Engineer: What is the target?

Analyst: It is an HTH asnC-type domain-containing protein from Nanoarchaeota, possibly just one domain of it. The designs are 82-residue minibinders.

Engineer: Here are the starting sequences.

Target: MVRKPEIDNIDERILNLLRDNSRSSYTEIGKMLNLSEGAIRKRVRKMIEEGVIKKFTVVIDYKKVGKVESLTGINVSPEGLLKVIEEIKKIDKIDKIYITSGDHTLIVDIVANSFEELDEIHKKIESIDGVINVYPAPILEIIR

Starting binder: MSDRERRLRQAEQLAEQLFDAAEASDDEDAVVIVERDDGSEVEVPVSDEEDLETGFAVVERLLLELGIDAEAFLRRRARERQ

Structure prediction before any mutation:
Amino acid sequence: MVRKPEIDNIDERILNLLRDNSRSSYTEIGKMLNLSEGAIRKRVRKMIEEGVIKKFTVVIDYKKVGKVESLTGINVSPEGLLKVIEEIKKIDKIDKIYITSGDHTLIVDIVANSFEELDEIHKKIESIDGVINVYPAPILEIIR
Amino acid sequence: MSDRERRLRQAEQLAEQLFDAAEASDDEDAVVIVERDDGSEVEVPVSDEEDLETGFAVVERLLLELGIDAEAFLRRRARERQ
Repeated sequence: MVRKPEIDNIDERILNLLRDNSRSSYTEIGKMLNLSEGAIRKRVRKMIEEGVIKKFTVVIDYKKVGKVESLTGINVSPEGLLKVIEEIKKIDKIDKIYITSGDHTLIVDIVANSFEELDEIHKKIESIDGVINVYPAPILEIIR
Repeated sequence: MSDRERRLRQAEQLAEQLFDAAEASDDEDAVVIVERDDGSEVEVPVSDEEDLETGFAVVERLLLELGIDAEAFLRRRARERQ
């Protein structure tokens, strides 16, 4: 069984501050929480090491830079799921992979240079043994 | 064997192999064997903690489809291995 990381109240406040503005310095966060910069740095390092913080990134409106982004649903057979995930990891244009409990088995974030390339990626995913259906969902607008 | 029984067996076999991989030393390469519907077998490498987390998330998803409490299931299996 995978061990659950321990997160205290201070860690939660750090996460909330970083979620609101990930460019906040550890000194600024320390001032807000009445802790030293070193104390904040140590806690952030631990959360990265334990996988609580998966990565630091930016949210990009890809349409404004001439690209297409899709939050594509994928339905996968139960016995094929582990192998399908391994194969999907090999696709360079897939930025994020989520295992979900909803209408789809997986939701993946695909960033393509065009709708034609997006369609090619969707067809590649559909061809993976174990994939039942692919449900494209190009992002029309990021509201928040 | 019913479809439900087959799927439960698949989840159990995957969980057992993942527990074995988690107990393996860092110097050992681990693989998980997944049986396809046609009876053939596929090897999936489990080389680090991320792979283990992914594998257990897959078990969770399989058990969810069967209406089984994954946390209770995995906790019981882990206890039985001690």

Where do they meet?

Analyst: The binder covers a hydrophobic patch formed by target P78, L81, L82 and I85, with I99 on an adjoining strand. Charged target residues, including E79, K83, E86 and K89, surround it. The binder contributes mainly its second helix and second strand. Every structure here is computed, and every verdict on binding is a prediction from the modelled interface, not a measurement.

Engineer: With the starting binder as the template, what does D37H+F56V do?

Analyst: It is predicted to be harmless, with no real change. Binder loop residue 37 stops placing a negative charge beside target E79, and the smaller side chain at 56, in the second helix, rests on target M1 instead of V2. Binder V32 gains packing on target L82, while binder R7 loses its salt bridge to E79. The template stays.

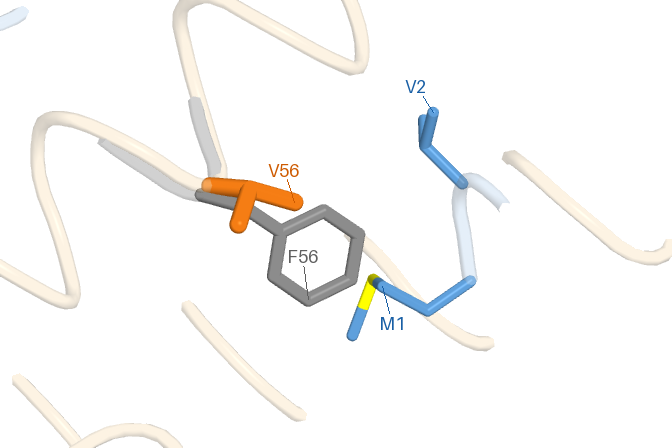
F56V near target M1 and V2, with the old side chain gray, the new one orange and target residues blue. Dashes in these pictures mark polar contacts in a single prediction; a bond that most other predictions lack is treated as absent in the text.

Engineer: What about L52H?

Analyst: That is a large predicted loss, with no reliable binding pose. L52, in the second helix, has no lasting contact with the target, so contacts do not explain it. A polar histidine may disturb the binder's own core.

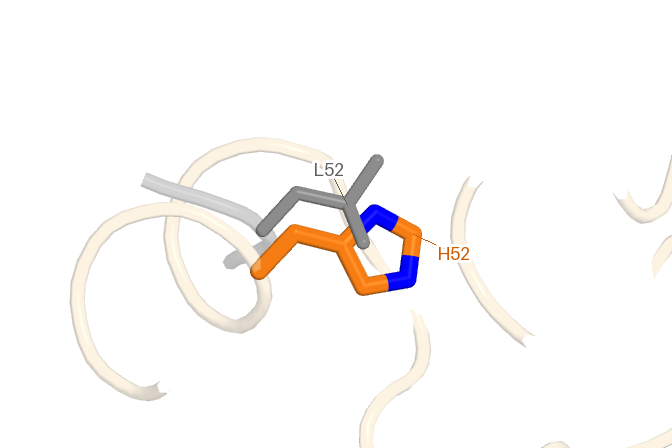
L52H, with no target residue near enough to draw.

Engineer: And D37Y+V58R?

Analyst: This mutant is predicted to be very harmful, and its placement becomes uncertain. Binder V58, in the second helix, lies against target L81 and L82, where a long, charged arginine probably fits badly. The tyrosine replacing D37 beside target E79 could also contribute.

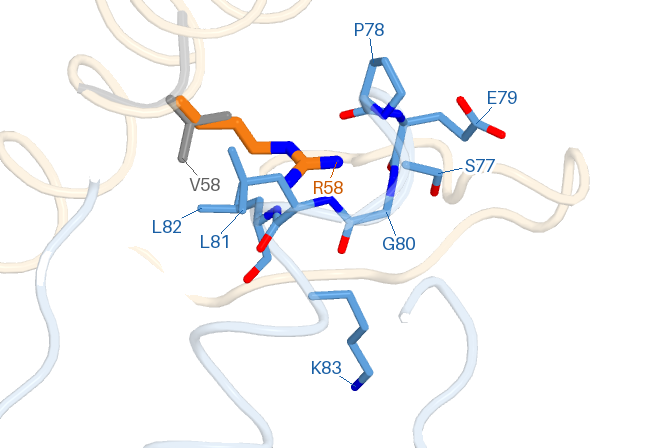
V58R laid onto the template's pose, beside target S77 through K83.

Engineer: How does A22E fare?

Analyst: It is predicted to be neutral. The alanine in the first helix makes no regular contact, whereas glutamate packs on target M1, hydrogen-bonds to its backbone and pairs with target R3. Binder R7 loses its bridge to target E79, which may offset those additions. The substitution is not kept.

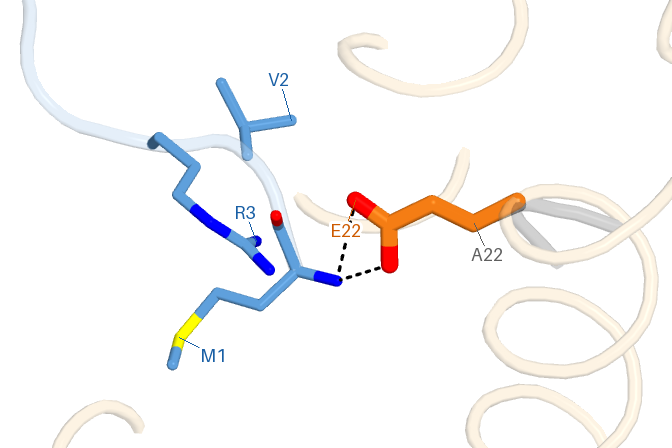
A22E beside target M1, V2 and R3.

Engineer: What happens with A57D?

Analyst: The predicted loss is large, and no dependable pose emerges. Binder A57, in the second helix, only grazes target I99. Aspartate would put a charge beside that hydrophobic side chain, perhaps with little room or water to accommodate it.

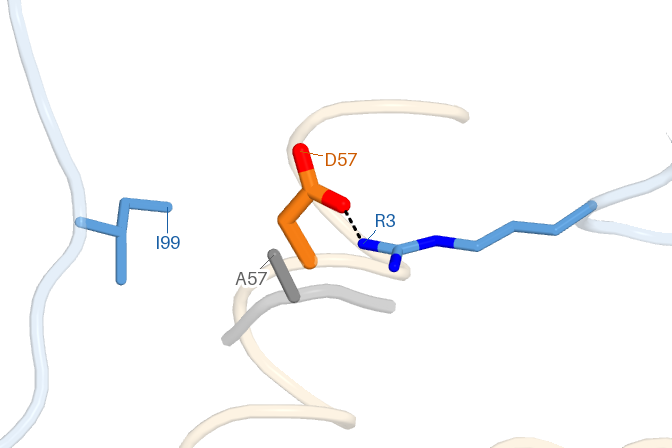
A57D with target R3 and I99.

Engineer: What of V44L+E53Q+A57V?

Analyst: Together they are predicted to be strongly harmful, leaving the docking unresolved. In the template, V44 on the second strand packs against target L82, E53 pairs with target K54, and A57 brushes target I99. The mutant removes that charge pair and enlarges the other side chains. Crowding is plausible, but no single substitution can be blamed.

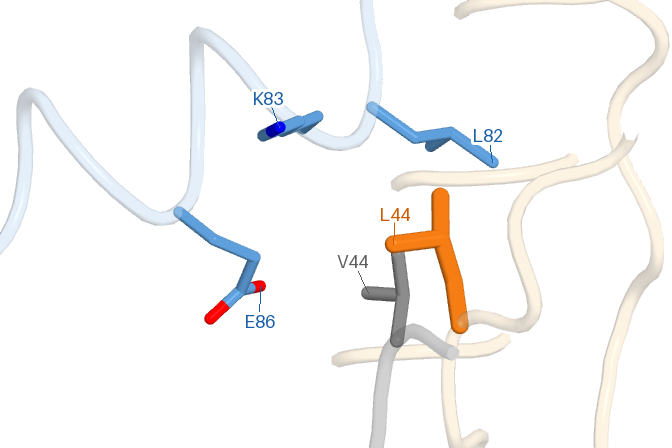
V44L near target L82, K83 and E86.

Engineer: And E35S+E50R?

Analyst: No change is predicted, so the template stands. Position 35, on the first strand, skims target E79 either way. At 50, in the second helix, arginine gives up the salt bridge to target K89 and just reaches target K54. Binder R7 also loses its pairing with E79, so neither bridge looks essential.

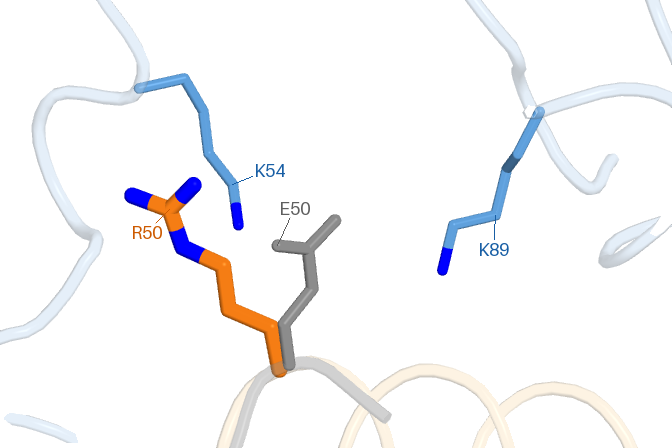
E50R with target K54 and K89.

Engineer: How about S47R+R77I?

Analyst: That is a predicted gain, and it becomes the template. Binder loop residue S47 has no consistent contact, but arginine reaches target E86 to form a salt bridge, despite also approaching target K89. Binder D51 now sits near the like-charged E86. Position 77, in the third helix, stays off the interface. The new bridge is a likely contributor, though an indirect effect of I77 is possible.

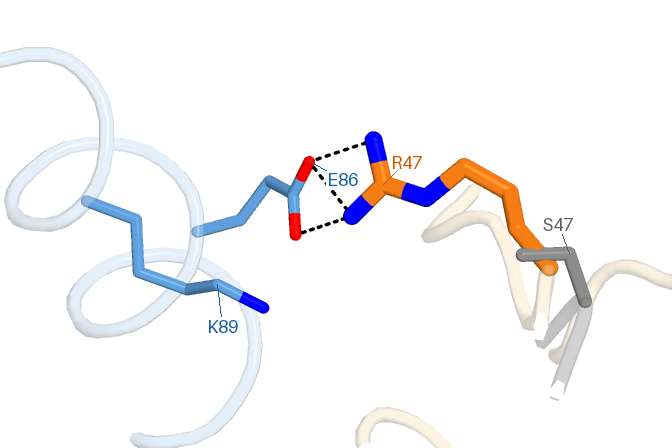
S47R beside target E86 and K89.

Engineer: On that template, what does D37E+G55N do?

Analyst: It brings a large predicted loss, with no trustworthy pose. Glutamate retains the negative charge that D37 holds near target E79. Binder G55, in the second helix, lightly touches target L82, and adding a side chain there may obstruct the helix's close approach.

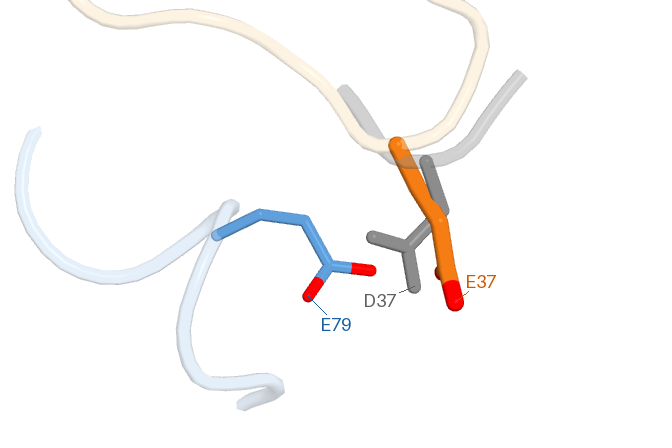
D37E near target E79.

Engineer: What about R7E+E50F+R61Q?

Analyst: It is predicted to be very harmful. Position 7, in the first helix, still touches target P78 but loses its salt bridge to E79. Residue 50 trades a faint contact with target K89 for packing on target G51. At 61, in the second helix, glutamine keeps target L81 and I99 but loses T105 and the hydrogen bond to the T100 backbone. That shorter reach may matter, although the effects cannot be separated.

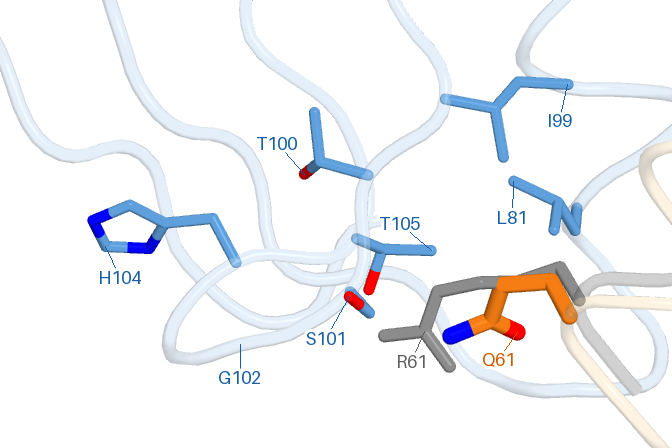
R61Q among target L81, I99, T100, H104, T105 and their neighbours.

Engineer: And Q10L?

Analyst: This one is predicted to be helpful and is carried forward. The glutamine in the first helix hardly meets target E79, while leucine packs against both P78 and E79. It probably extends the hydrophobic contact over the proline ring and the glutamate's carbon chain. Binder R61 also exchanges packing on target L81 for a hydrogen bond to the H104 backbone.

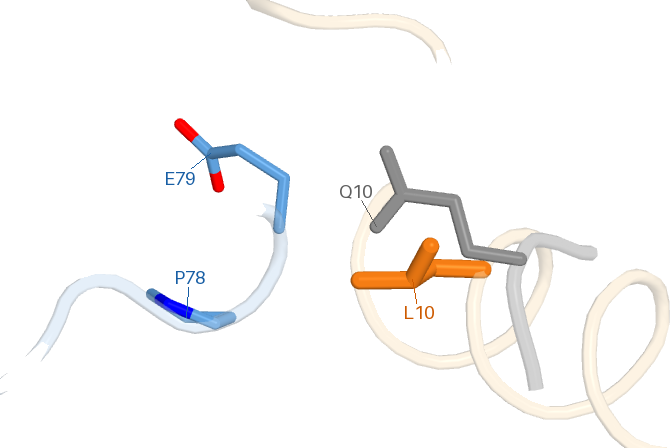
Q10L beside target P78 and E79.

Engineer: What comes of L10F+F19Q+E53R?

Analyst: The result is a predicted loss. Phenylalanine at 10 keeps target E79 but misses P78, and glutamine at 19, also in the first helix, loosens the contact with target M1. R53 packs on target V2 but turns the bridge with K54 into a meeting of like charges. Binder V32 and V34 lose their contacts too, so thinner packing may be responsible.

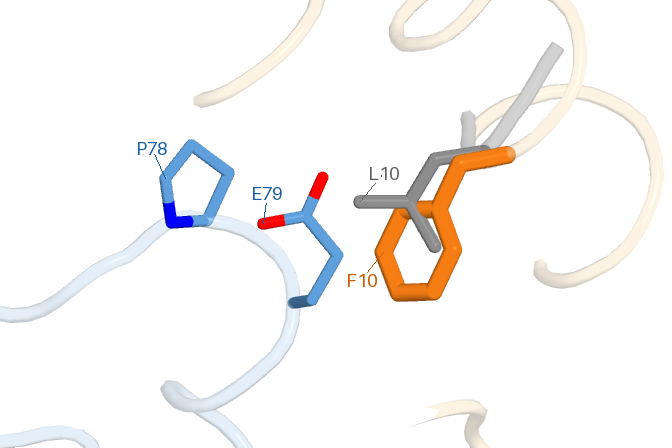
L10F with target P78 and E79.

Engineer: How does R6Y+V42Q+V44Q turn out?

Analyst: A large loss is predicted, and the binder finds no convincing position. R6, in the first helix, forms a salt bridge with target E79 that tyrosine cannot make. Binder V42 packs on target K83, and V44 on L82 and K83. Glutamines would make this hydrophobic strand face polar, a likely part of the cost.

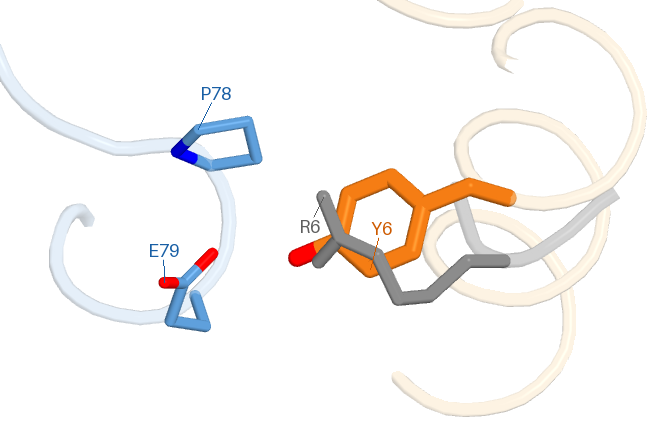
R6Y laid onto the template's pose, near target P78 and E79.

Engineer: And L10V+V32F+V42E?

Analyst: That combination is predicted to be harmful. V10 still packs on target P78 and E79, F32 on the first strand still meets target L82, and E42 adds a salt bridge to target K83. Elsewhere, binder R36 loses its bridge to target D129 and binder E35 approaches the like-charged E79. These shifts may contribute, but the contacts give no clear cause.

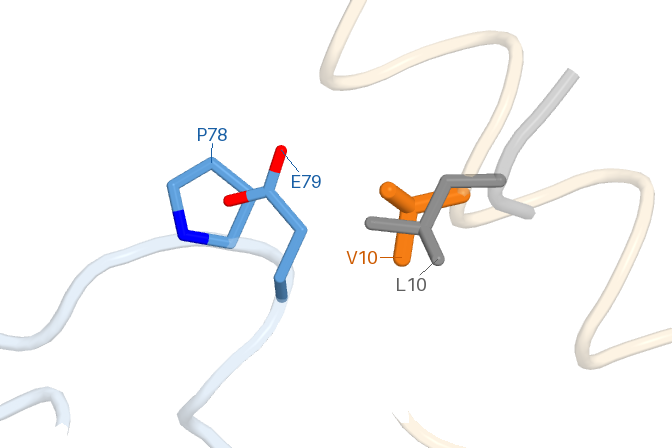
L10V beside target P78 and E79.

Engineer: What does R7T+E49K+R61Y give?

Analyst: It gives a predicted gain and takes over as the template. T7 has less contact with target P78 than arginine does, and binder residue 49, in the second helix, swaps a glancing contact with target R3 for one with target E49. Y61 gives up the backbone hydrogen bonds to target T100 and H104, but covers L81 as well as I99 and T105. Binder T54 gains a hydrogen bond to target K89. The aromatic ring seems suited to this patch, though this mutant cannot isolate its effect.

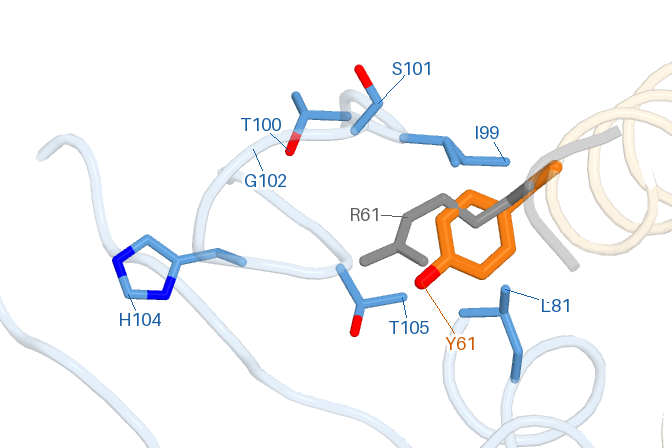
R61Y among target L81, I99, T100, H104, T105 and their neighbours.

Engineer: What about E50Y+F56R?

Analyst: The pair is predicted to be highly harmful, and the pose moves. Y50 loses the bridge to target K89 and finds no stable partner. R56 replaces a light touch on target M1 with a hydrogen bond to the V2 backbone. Binder V32, V34 and R36 lose their contacts with target L82, E79 and D129, respectively, which may outweigh that bond and a restored bridge from binder E53 to target K54.

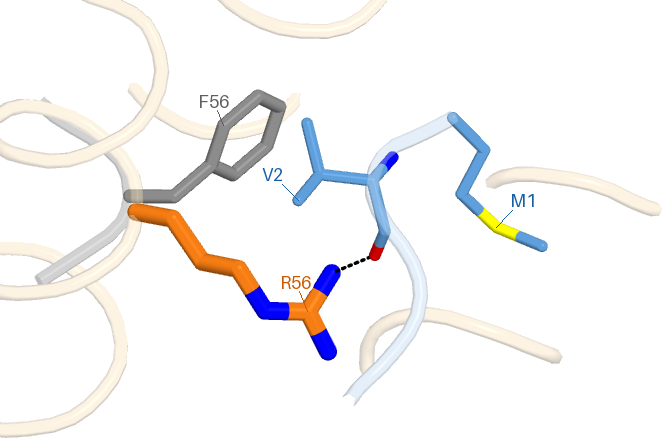
F56R near target M1 and V2.

Engineer: And A21I+E53R?

Analyst: It is predicted to be helpful, so both substitutions enter the template. The contacts do not explain why. Position 21, in the first helix, stays clear of the target, and R53, replacing a glutamate that now lacks a steady partner, lies near the like-charged target K54. Binder E50 and T54 also lose their links to target K89. Isoleucine might improve the binder's internal packing.

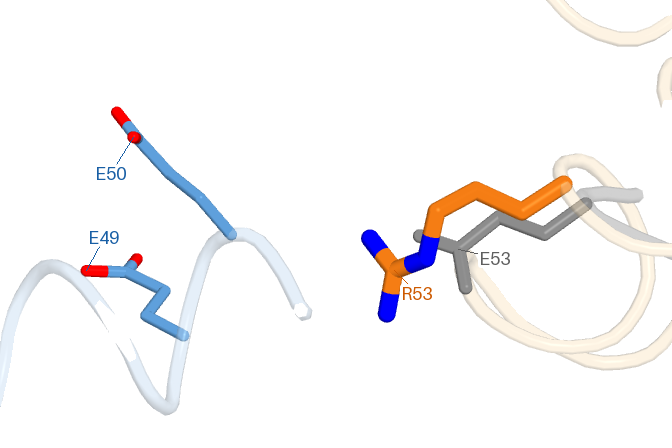
E53R with target E49 and E50.

Engineer: What does Y61R do?

Analyst: It causes a large predicted loss. Arginine only skims target H104 and T105, where tyrosine packs on L81, I99 and T105. The pose shifts, and binder V32 and P45 come away from target L82 and E86. Since this substitution is alone, it supports tyrosine as an anchor in this template, which stays unchanged.

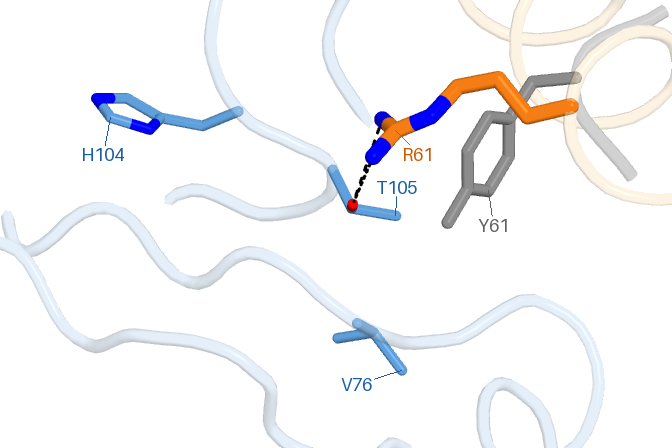
Y61R with the old binder laid onto the new pose, near target V76, H104 and T105.

Engineer: Which design is best overall?

Analyst: It is the template carrying R7T+Q10L+A21I+S47R+E49K+E53R+R61Y+R77I, a large predicted gain over the start, with a confidently modelled interface.

Final binder: MSDRERTLRLAEQLAEQLFDIAEASDDEDAVVIVERDDGSEVEVPVRDKEDLRTGFAVVEYLLLELGIDAEAFLRRIARERQ

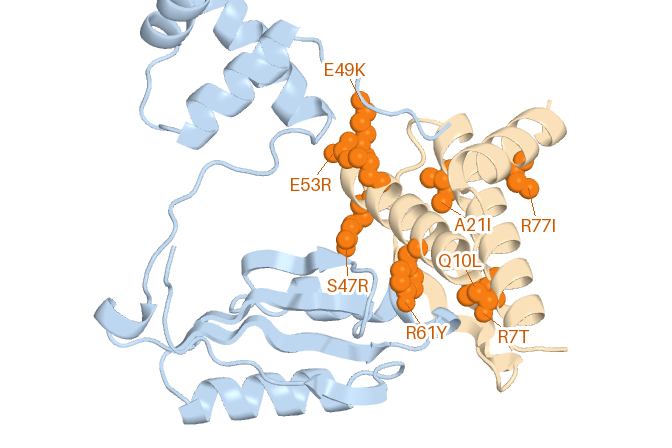
The final complex, with the target pale blue, the binder pale orange and side chains that differ from the start as orange spheres.

Engineer: So what does this target want from a binder?

Analyst: The predictions favor close hydrophobic packing. The clearest evidence supports binder L10 against target P78 and E79, and Y61 across target L81, I99 and T105. Around them, binder V32, V44 and V58 cover target L82, V42 meets K83, T54 meets I85, and L62 meets P78. At the rim, the favored design pairs binder R47 with target E86, D51 with K89, and R36 with D129, although extra salt bridges do not guarantee a predicted gain.

The predictions argue against aspartate at binder 57, histidine at 52, and a return to arginine at 61. More tentatively, because those substitutions come in groups, they favor keeping 55 and 57 small and avoiding polar or charged side chains at 42, 44 and 58.